Client: The target is a clostridial ferredoxin, with this sequence: MKTLRVKAELCDGCGICELVCSKVNFKKEDREKSAIRISEKTEGYDINVCNQCGECVEVCPTMALHKSKLGVIMIDKDKCVGCFACIGFCPTLSMRMHKDYLEPFKCIACGKCAKECPTEALYIEKL

The starting nanobody is: QVQLQESGGGLVQAGGSLRLSCAASERTVSTYDWGWFRQGPGKEREFAAAIYRSYNPTYYADSVKGRFTISRDNDKNTVYLQMNSLKPDDTAVYYCAAIKFRKGYRIYRAENYDYWGQGTQVTVSS

Backbone model:
């Protein structure tokens, strides 16, 4: 099972991960098109990203969401109707939307952000 | 072996501007992270500005934010520090530095920098 894991205590807020994610997945350096999100707290940073729990699969009315053999939740855009129920019911609030696209998007555990993180706050876990 | 040479320092009136340059001896500007540090009279060396190798995010010390801009030109193999609205407190020797090795680092910490220039003096008169 493949998941992006976080050590938020190591994050210094540089935002490279958001730019990597948006560039890789949407070919544009735009933090609104990033599946991983960094936010500032009183002390330190929060790193919000999908943990591949699969709760969204249960709520999709068109069965557009499915779990891959590596345990990554994937979205079939041909079946998605843009109802956004999966966003509202995401336990970690890590399913994203953007006005340019009908379907939502999420982390697919590609690992590109972890490769670029200066502080090693991100890594891919394979079980 | 990478060698770094700063230039562009000098004497300037308060409120004025200077642009510092850091020339690298190898084609490294696009593959390293870069920082500028400074050491004022009787003070410890402190971080001023940095630019990451990946996607060019920048990071600035609070004391220079909004007045200083770090940039790089890969074709000229040079890193720049544009310093505007200069104050007497900006008087210091300015050092450029580079991080080659990615091993869990903070871009504002001097101990993470692998290569250093010799420094260039900036003096801001009132």
């Amino acid at each position: 099972m493949k998941t992006l894991r976080v050590k938020a205590e190591l994050c210094d807020g540089c935002g490279i991960c958001e730019l990597v994610c948006s560039k890789v997945n949407f070919k544009k350096e735009d933090r609104e098109k990033s599946a991983i999100r960094i936010s500032e707290k009183t002390e330190g940073y929060d790193i919000n990203v999908c943990n591949q729990c699969g709760e969204c699969v249960e709520v999709c009315p068109t069965m557009a969401l499915h779990k891959s053999k590596l345990g990554v939740i994937m979205i079939d855009k041909d079946k998605c109707v843009g109802c956004f129920a999966c966003i509202g019911f995401c336990p970690t609030l890590s399913m994203r939307m953007h006005k340019d696209y009908l379907e939502p998007f999420k982390c697919i555990a590609c690992g590109k952000c972890a490769k670029e993180c200066p502080t090693e706050a991100l890594y891919i876990e394979k079980l | 072996q990478v060698q770094l040479q700063e230039s562009g320092g000098g004497l300037v009136q308060a409120g004025g501007s200077l642009r510092l340059s850091c020339a690298a001896s190898e084609r490294t500007v696009s593959t390293y992270d870069w920082g500028w540090f400074r050491q004022g009279p009787g003070k410890e060396r402190e971080f001023a500005a940095a630019i990451y190798r990946s996607y060019n995010p920048t990071y600035y010390a609070d004391s220079v934010k909004g007045r200083f801009t770090i940039s790089r030109d890969n074709d000229k193999n040079t890193v720049y520090l544009q310093m505007n609205s200069l104050k007497p407190d900006d008087t210091a020797v300015y050092y450029c530095a580079a991080i080659k090795f990615r091993k869990g680092y903070r871009i504002y910490r001097a101990e993470n920098y692998d290569y250093w220039g010799q420094g260039t003096q900036v003096t801001v008169s009132s």

Where do they meet?

Consultant: The target site has a hydrophobic patch around Cys14, Ile16, Leu19, Val20 and Pro118, along with charged residues such as Asp12, Lys23, Glu29, Glu116 and Glu120. The nanobody reaches it with CDR2 and CDR3. Numbering is sequential along each chain, without an antibody scheme. All structures and binding effects here are computed predictions, not laboratory measurements.

Client: Binder Ser30, in CDR1, makes no consistent contact with the target. Is Ser30Asp a gain, a loss or a wash?

Consultant: A predicted gain, so this mutant becomes the baseline, the design that edits are made on and compared with. Asp30 has no consistent contact either. Elsewhere, binder Gly104 gains a backbone hydrogen bond with target Pro118, while binder Arg102 loses its salt bridge to target Glu116. The effect may be indirect, since no contact at position 30 explains it.

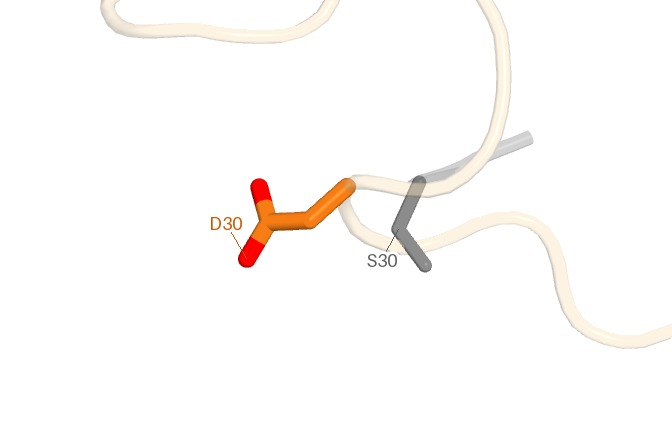
Ser30Asp, with the old side chain gray and the new one orange; target residues, blue in close-ups, are too distant to appear here. Here and below, any dashes link polar atoms that lie close in one sampled model; only those that persist from model to model count as bonds in the text.

Client: Binder Lys103, in CDR3, only grazes target Pro118 and Glu120. Give a verdict on Lys103Glu: tighter, looser or the same?

Consultant: Far looser in the prediction, with no reliable placement on the target. A negative charge near target Glu120 may be repelled.

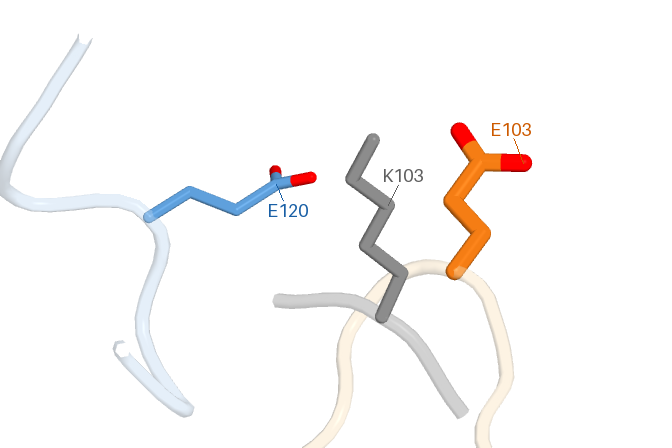
Lys103Glu beside target Glu120.

Client: Binder Gly104, also in CDR3, has that backbone bond with target Pro118. In which direction does Gly104Glu push binding?

Consultant: Sharply downward, as modelled, and the binding mode becomes uncertain. The loop may need glycine's small size or unusual backbone freedom to lie against the target.

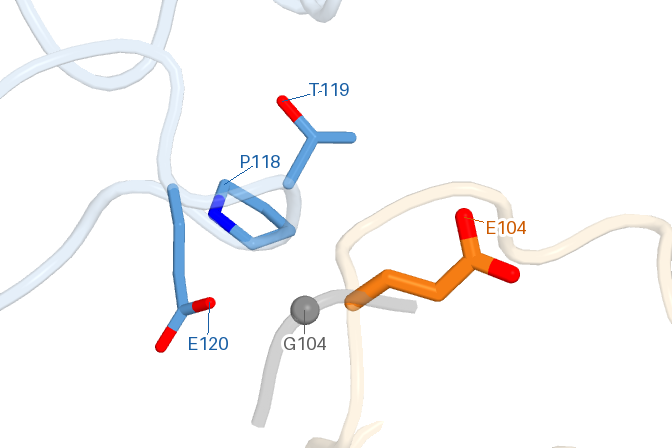
Gly104Glu with target Pro118, Thr119 and Glu120.

Client: In CDR2, binder Tyr55 rests against target Leu19, Val20, Lys23 and Glu29. Would swapping the baseline for the Tyr55Lys mutant improve our hit?

Consultant: No, it is a large predicted setback, with no dependable docking. Lysine probably cannot cover the hydrophobic patch as a broad ring does, and it brings a positive charge near target Lys23.

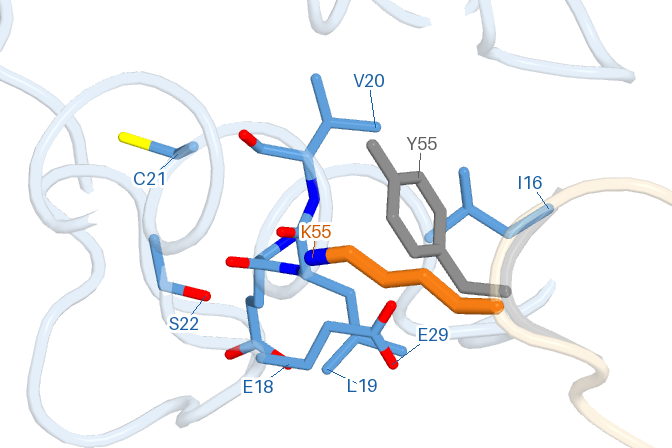
Tyr55Lys with target residues including Ile16, Leu19, Val20 and Glu29.

Client: Tyr55Phe takes the hydroxyl off that same ring. Is this mutant predicted to be the better binder?

Consultant: Yes, predicted better, and Phe55 joins Asp30 in the baseline. It keeps the tyrosine's contacts and adds target Ile16. Without a polar tip to accommodate, the ring may settle more fully onto the patch.

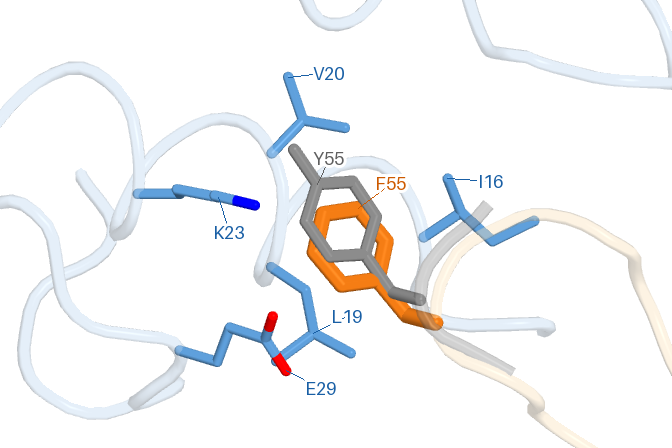
Tyr55Phe among target Ile16, Leu19, Val20, Lys23 and Glu29.

Client: So binder Phe55 touches target Ile16, Leu19, Val20, Lys23 and Glu29. Quick check on Phe55Asn: gain, loss or wash?

Consultant: A heavy predicted loss, leaving no trustworthy pose. A short, polar amide is probably a poor partner for those nonpolar surfaces.

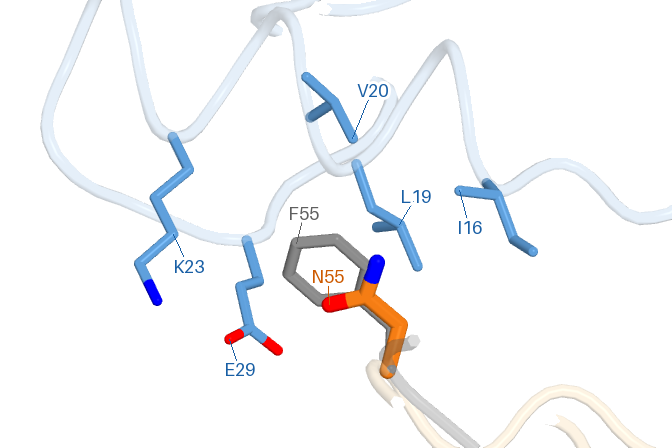
Phe55Asn with target Ile16, Leu19, Val20, Lys23 and Glu29.

Client: Next door, binder Ser54 leans on target Ile16 and hydrogen-bonds to target Glu116. Is Ser54Gly tighter, looser or the same?

Consultant: Much looser, by prediction, and the complex is no longer well defined. Glycine removes the hydroxyl and the side-chain packing, and it may also make CDR2 too flexible.

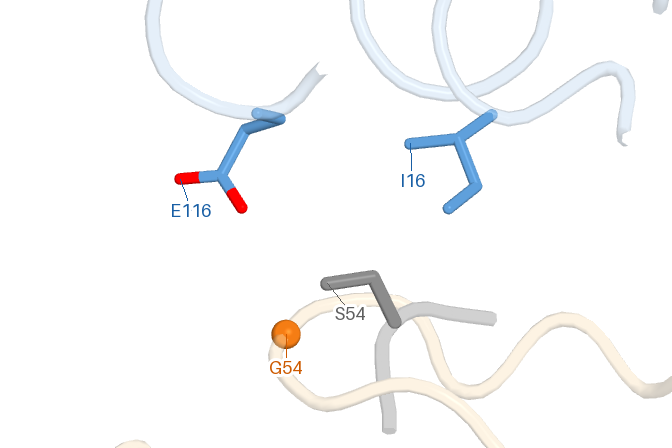
Ser54Gly with target Ile16 and Glu116.

Client: Binder Pro57, in CDR2, sits against target Ile16, while binder Lys103 skims target Pro118 and Glu120. Which way do Pro57Val and Lys103Gln together push binding?

Consultant: Upward in the prediction, and both edits enter the baseline. Val57 keeps target Ile16 and also reaches Cys14. Gln103 hydrogen-bonds to the backbone of target Ala114 and Cys117 and lies against Glu120. Valine plausibly extends the hydrophobic contact, while a neutral amide suits exposed backbone. Since they arrive together, neither can be credited alone.

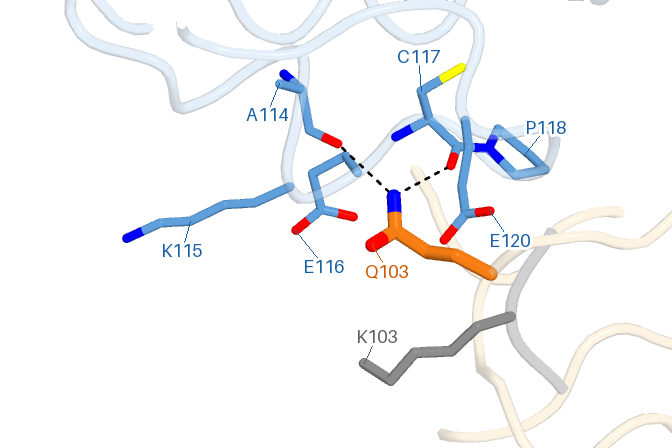
Lys103Gln with target Ala114, Lys115, Glu116, Cys117, Pro118 and Glu120.

Client: Gln103Tyr replaces the amide that bonds to target Ala114 and Cys117. Would adopting this mutant improve on the baseline?

Consultant: No, a major setback is predicted. Tyr103 only brushes target Glu120, and the nanobody shifts. Binder Ser54 loses its packing against target Ile16, binder Gly104 its bond to target Pro118, and binder Arg106 its packing against target Asp12. The bulky ring apparently cannot reproduce the amide's bonds and may displace the loop.

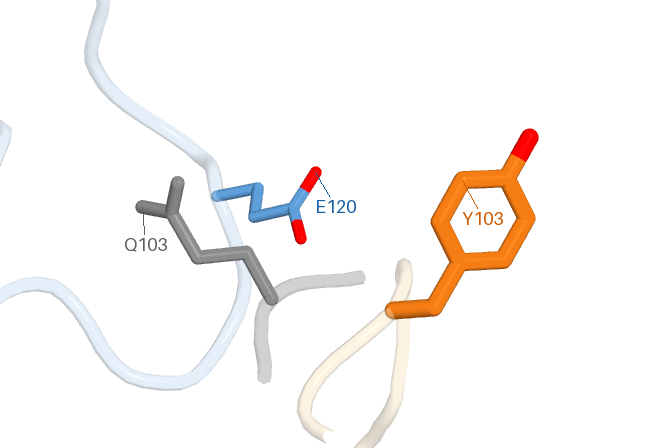
Gln103Tyr near target Glu120.

Client: Phe55Leu changes the binder ring lying over target Ile16, Leu19 and Val20. Is that mutant expected to bind better?

Consultant: No, it is predicted far worse, with no convincing placement. Leucine is hydrophobic too, so the patch seems to need the ring's reach or flat shape as well.

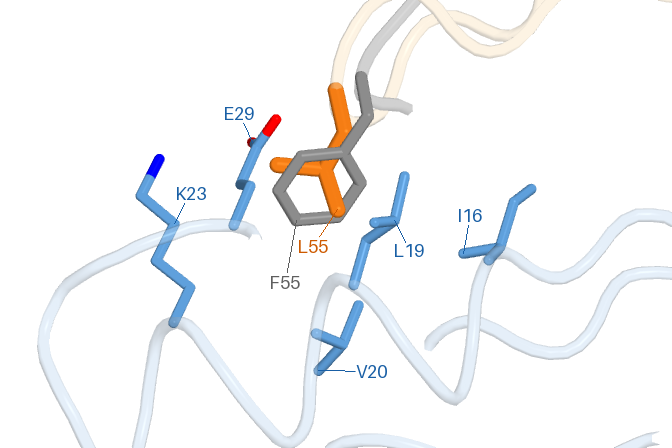
Phe55Leu among target Ile16, Leu19, Val20, Lys23 and Glu29.

Client: And Phe55Ser, at the same patch: gain, loss or wash?

Consultant: A large computed loss, and the docking is unresolved. Serine is small and polar, so it likely leaves the patch uncovered.

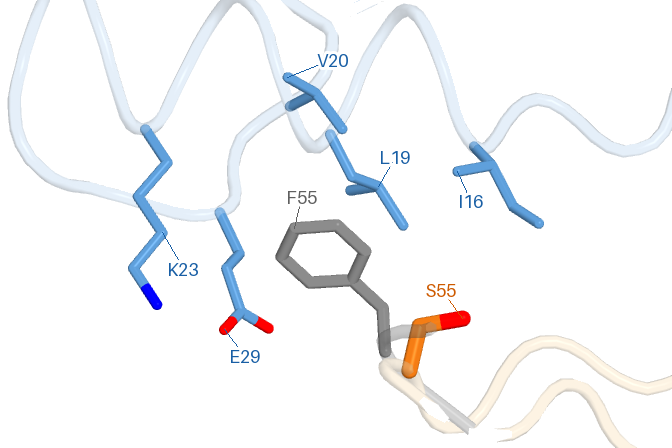
Phe55Ser with target Ile16, Leu19, Val20, Lys23 and Glu29.

Client: Binder Gly104 pairs its backbone with that of target Pro118. What is the verdict on Gly104Val: tighter, looser or the same?

Consultant: Far looser, as modelled. The nanobody takes a different pose, in which Val104 has no consistent target contact. With both glutamate and valine faring badly, crowding or backbone strain is a likelier cause than charge alone.

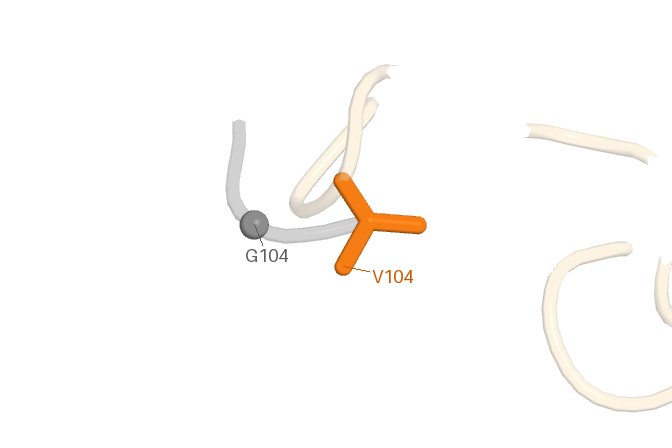
Gly104Val, with no target residue near enough to be drawn.

Client: Binder Arg106, in CDR3, forms a salt bridge with target Asp12, hydrogen-bonds to the backbone of Leu10, and rests against both and Thr119. Where does binding go if Arg106Asn is combined with Gly104Asn, at the link to target Pro118?

Consultant: Steeply downward in the prediction, without a reliable pose. Asparagine lacks arginine's length and charge, but replacing Gly104 could be enough by itself, so the two effects cannot be separated.

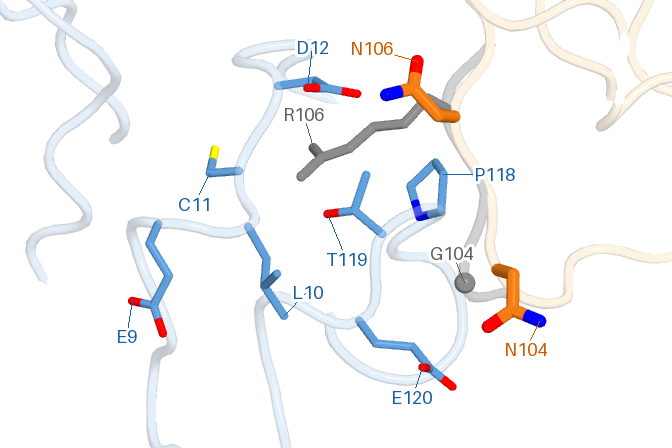
Gly104Asn and Arg106Asn with target residues including Leu10, Asp12, Pro118 and Thr119.

Client: Phe55Tyr with Gln103Lys restores the starting residues at the target's hydrophobic patch and at its Ala114 and Cys117 backbone. Would this mutant improve our hit?

Consultant: No, it is a predicted setback. Tyr55 loses target Ile16, and Lys103 merely grazes target Glu120. Binder Arg102 regains its salt bridge to target Glu116, but binder Ser54 comes off target Ile16 and binder Gly104 loses its bond to target Pro118. Both loops seem less well seated.

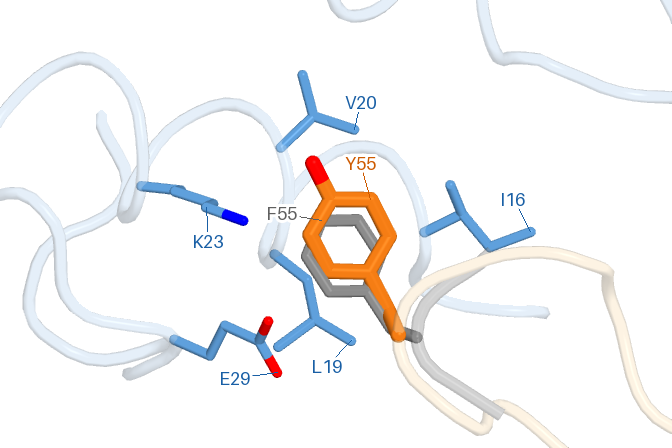
Phe55Tyr in the double mutant, with target Ile16, Leu19, Val20, Lys23 and Glu29.

Client: Take Phe55Tyr alone, where the baseline ring touches target Ile16, Leu19, Val20, Lys23 and Glu29. Is it predicted to be the better binder?

Consultant: No, predicted far worse. Tyr55 loses target Ile16 and Lys23, binder Ser54 loses target Ile16 and Glu116, and binder Gln103 loses its bond to target Ala114. The hydroxyl seems to disturb contacts well beyond its own position. The drop is larger than when Lys103 is restored too, which suggests that the value of Gln103 depends on what sits at position 55.

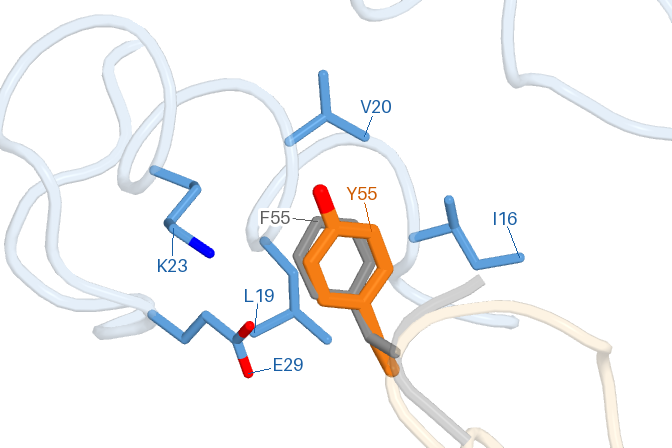
Phe55Tyr alone, with target Ile16, Leu19, Val20, Lys23 and Glu29.

Client: Which design comes out best overall?

Consultant: The one carrying Ser30Asp, Tyr55Phe, Pro57Val and Lys103Gln. It is predicted to bind far better than the start, and its interface is modelled with confidence. Its sequence is: QVQLQESGGGLVQAGGSLRLSCAASERTVDTYDWGWFRQGPGKEREFAAAIYRSFNVTYYADSVKGRFTISRDNDKNTVYLQMNSLKPDDTAVYYCAAIKFRQGYRIYRAENYDYWGQGTQVTVSS

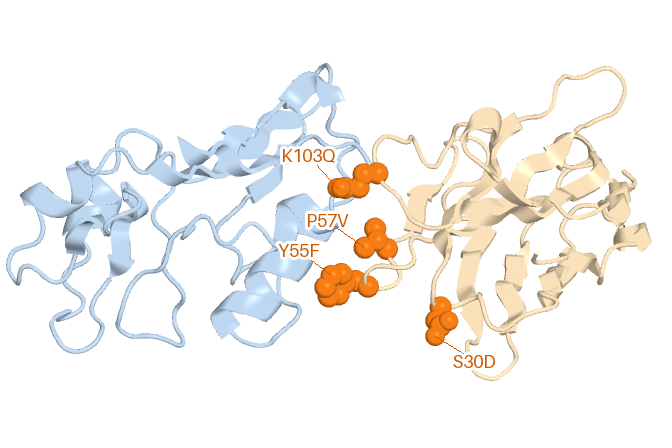
The whole final complex, with the target pale blue, the binder pale orange and the side chains that differ from the start as orange spheres.

Client: What does this target want from a binder?

Consultant: In CDR2, the predictions favor phenylalanine at 55, spread over target Ile16, Leu19 and Val20, and serine at 54, bonding to target Glu116. Binder Tyr52 and Val57 add packing against target Cys14 and Ile16, though Tyr52 is never varied and Val57 is not assessed alone.

In CDR3, they favor glycine at 104, whose backbone meets target Pro118 alongside that of binder Tyr105. In the company of Phe55 and Val57, glutamine at 103 supplies an amide for the target's backbone. The long, positive binder Arg106 looks worth keeping for target Asp12, although its contribution is not isolated. Asp30 in CDR1 is also favored, for unclear reasons.

The predictions argue against polar, charged or non-aromatic side chains at 55, where even tyrosine's hydroxyl is costly. They also disfavor glycine at 54, glutamate or tyrosine at 103, and added side-chain bulk at 104.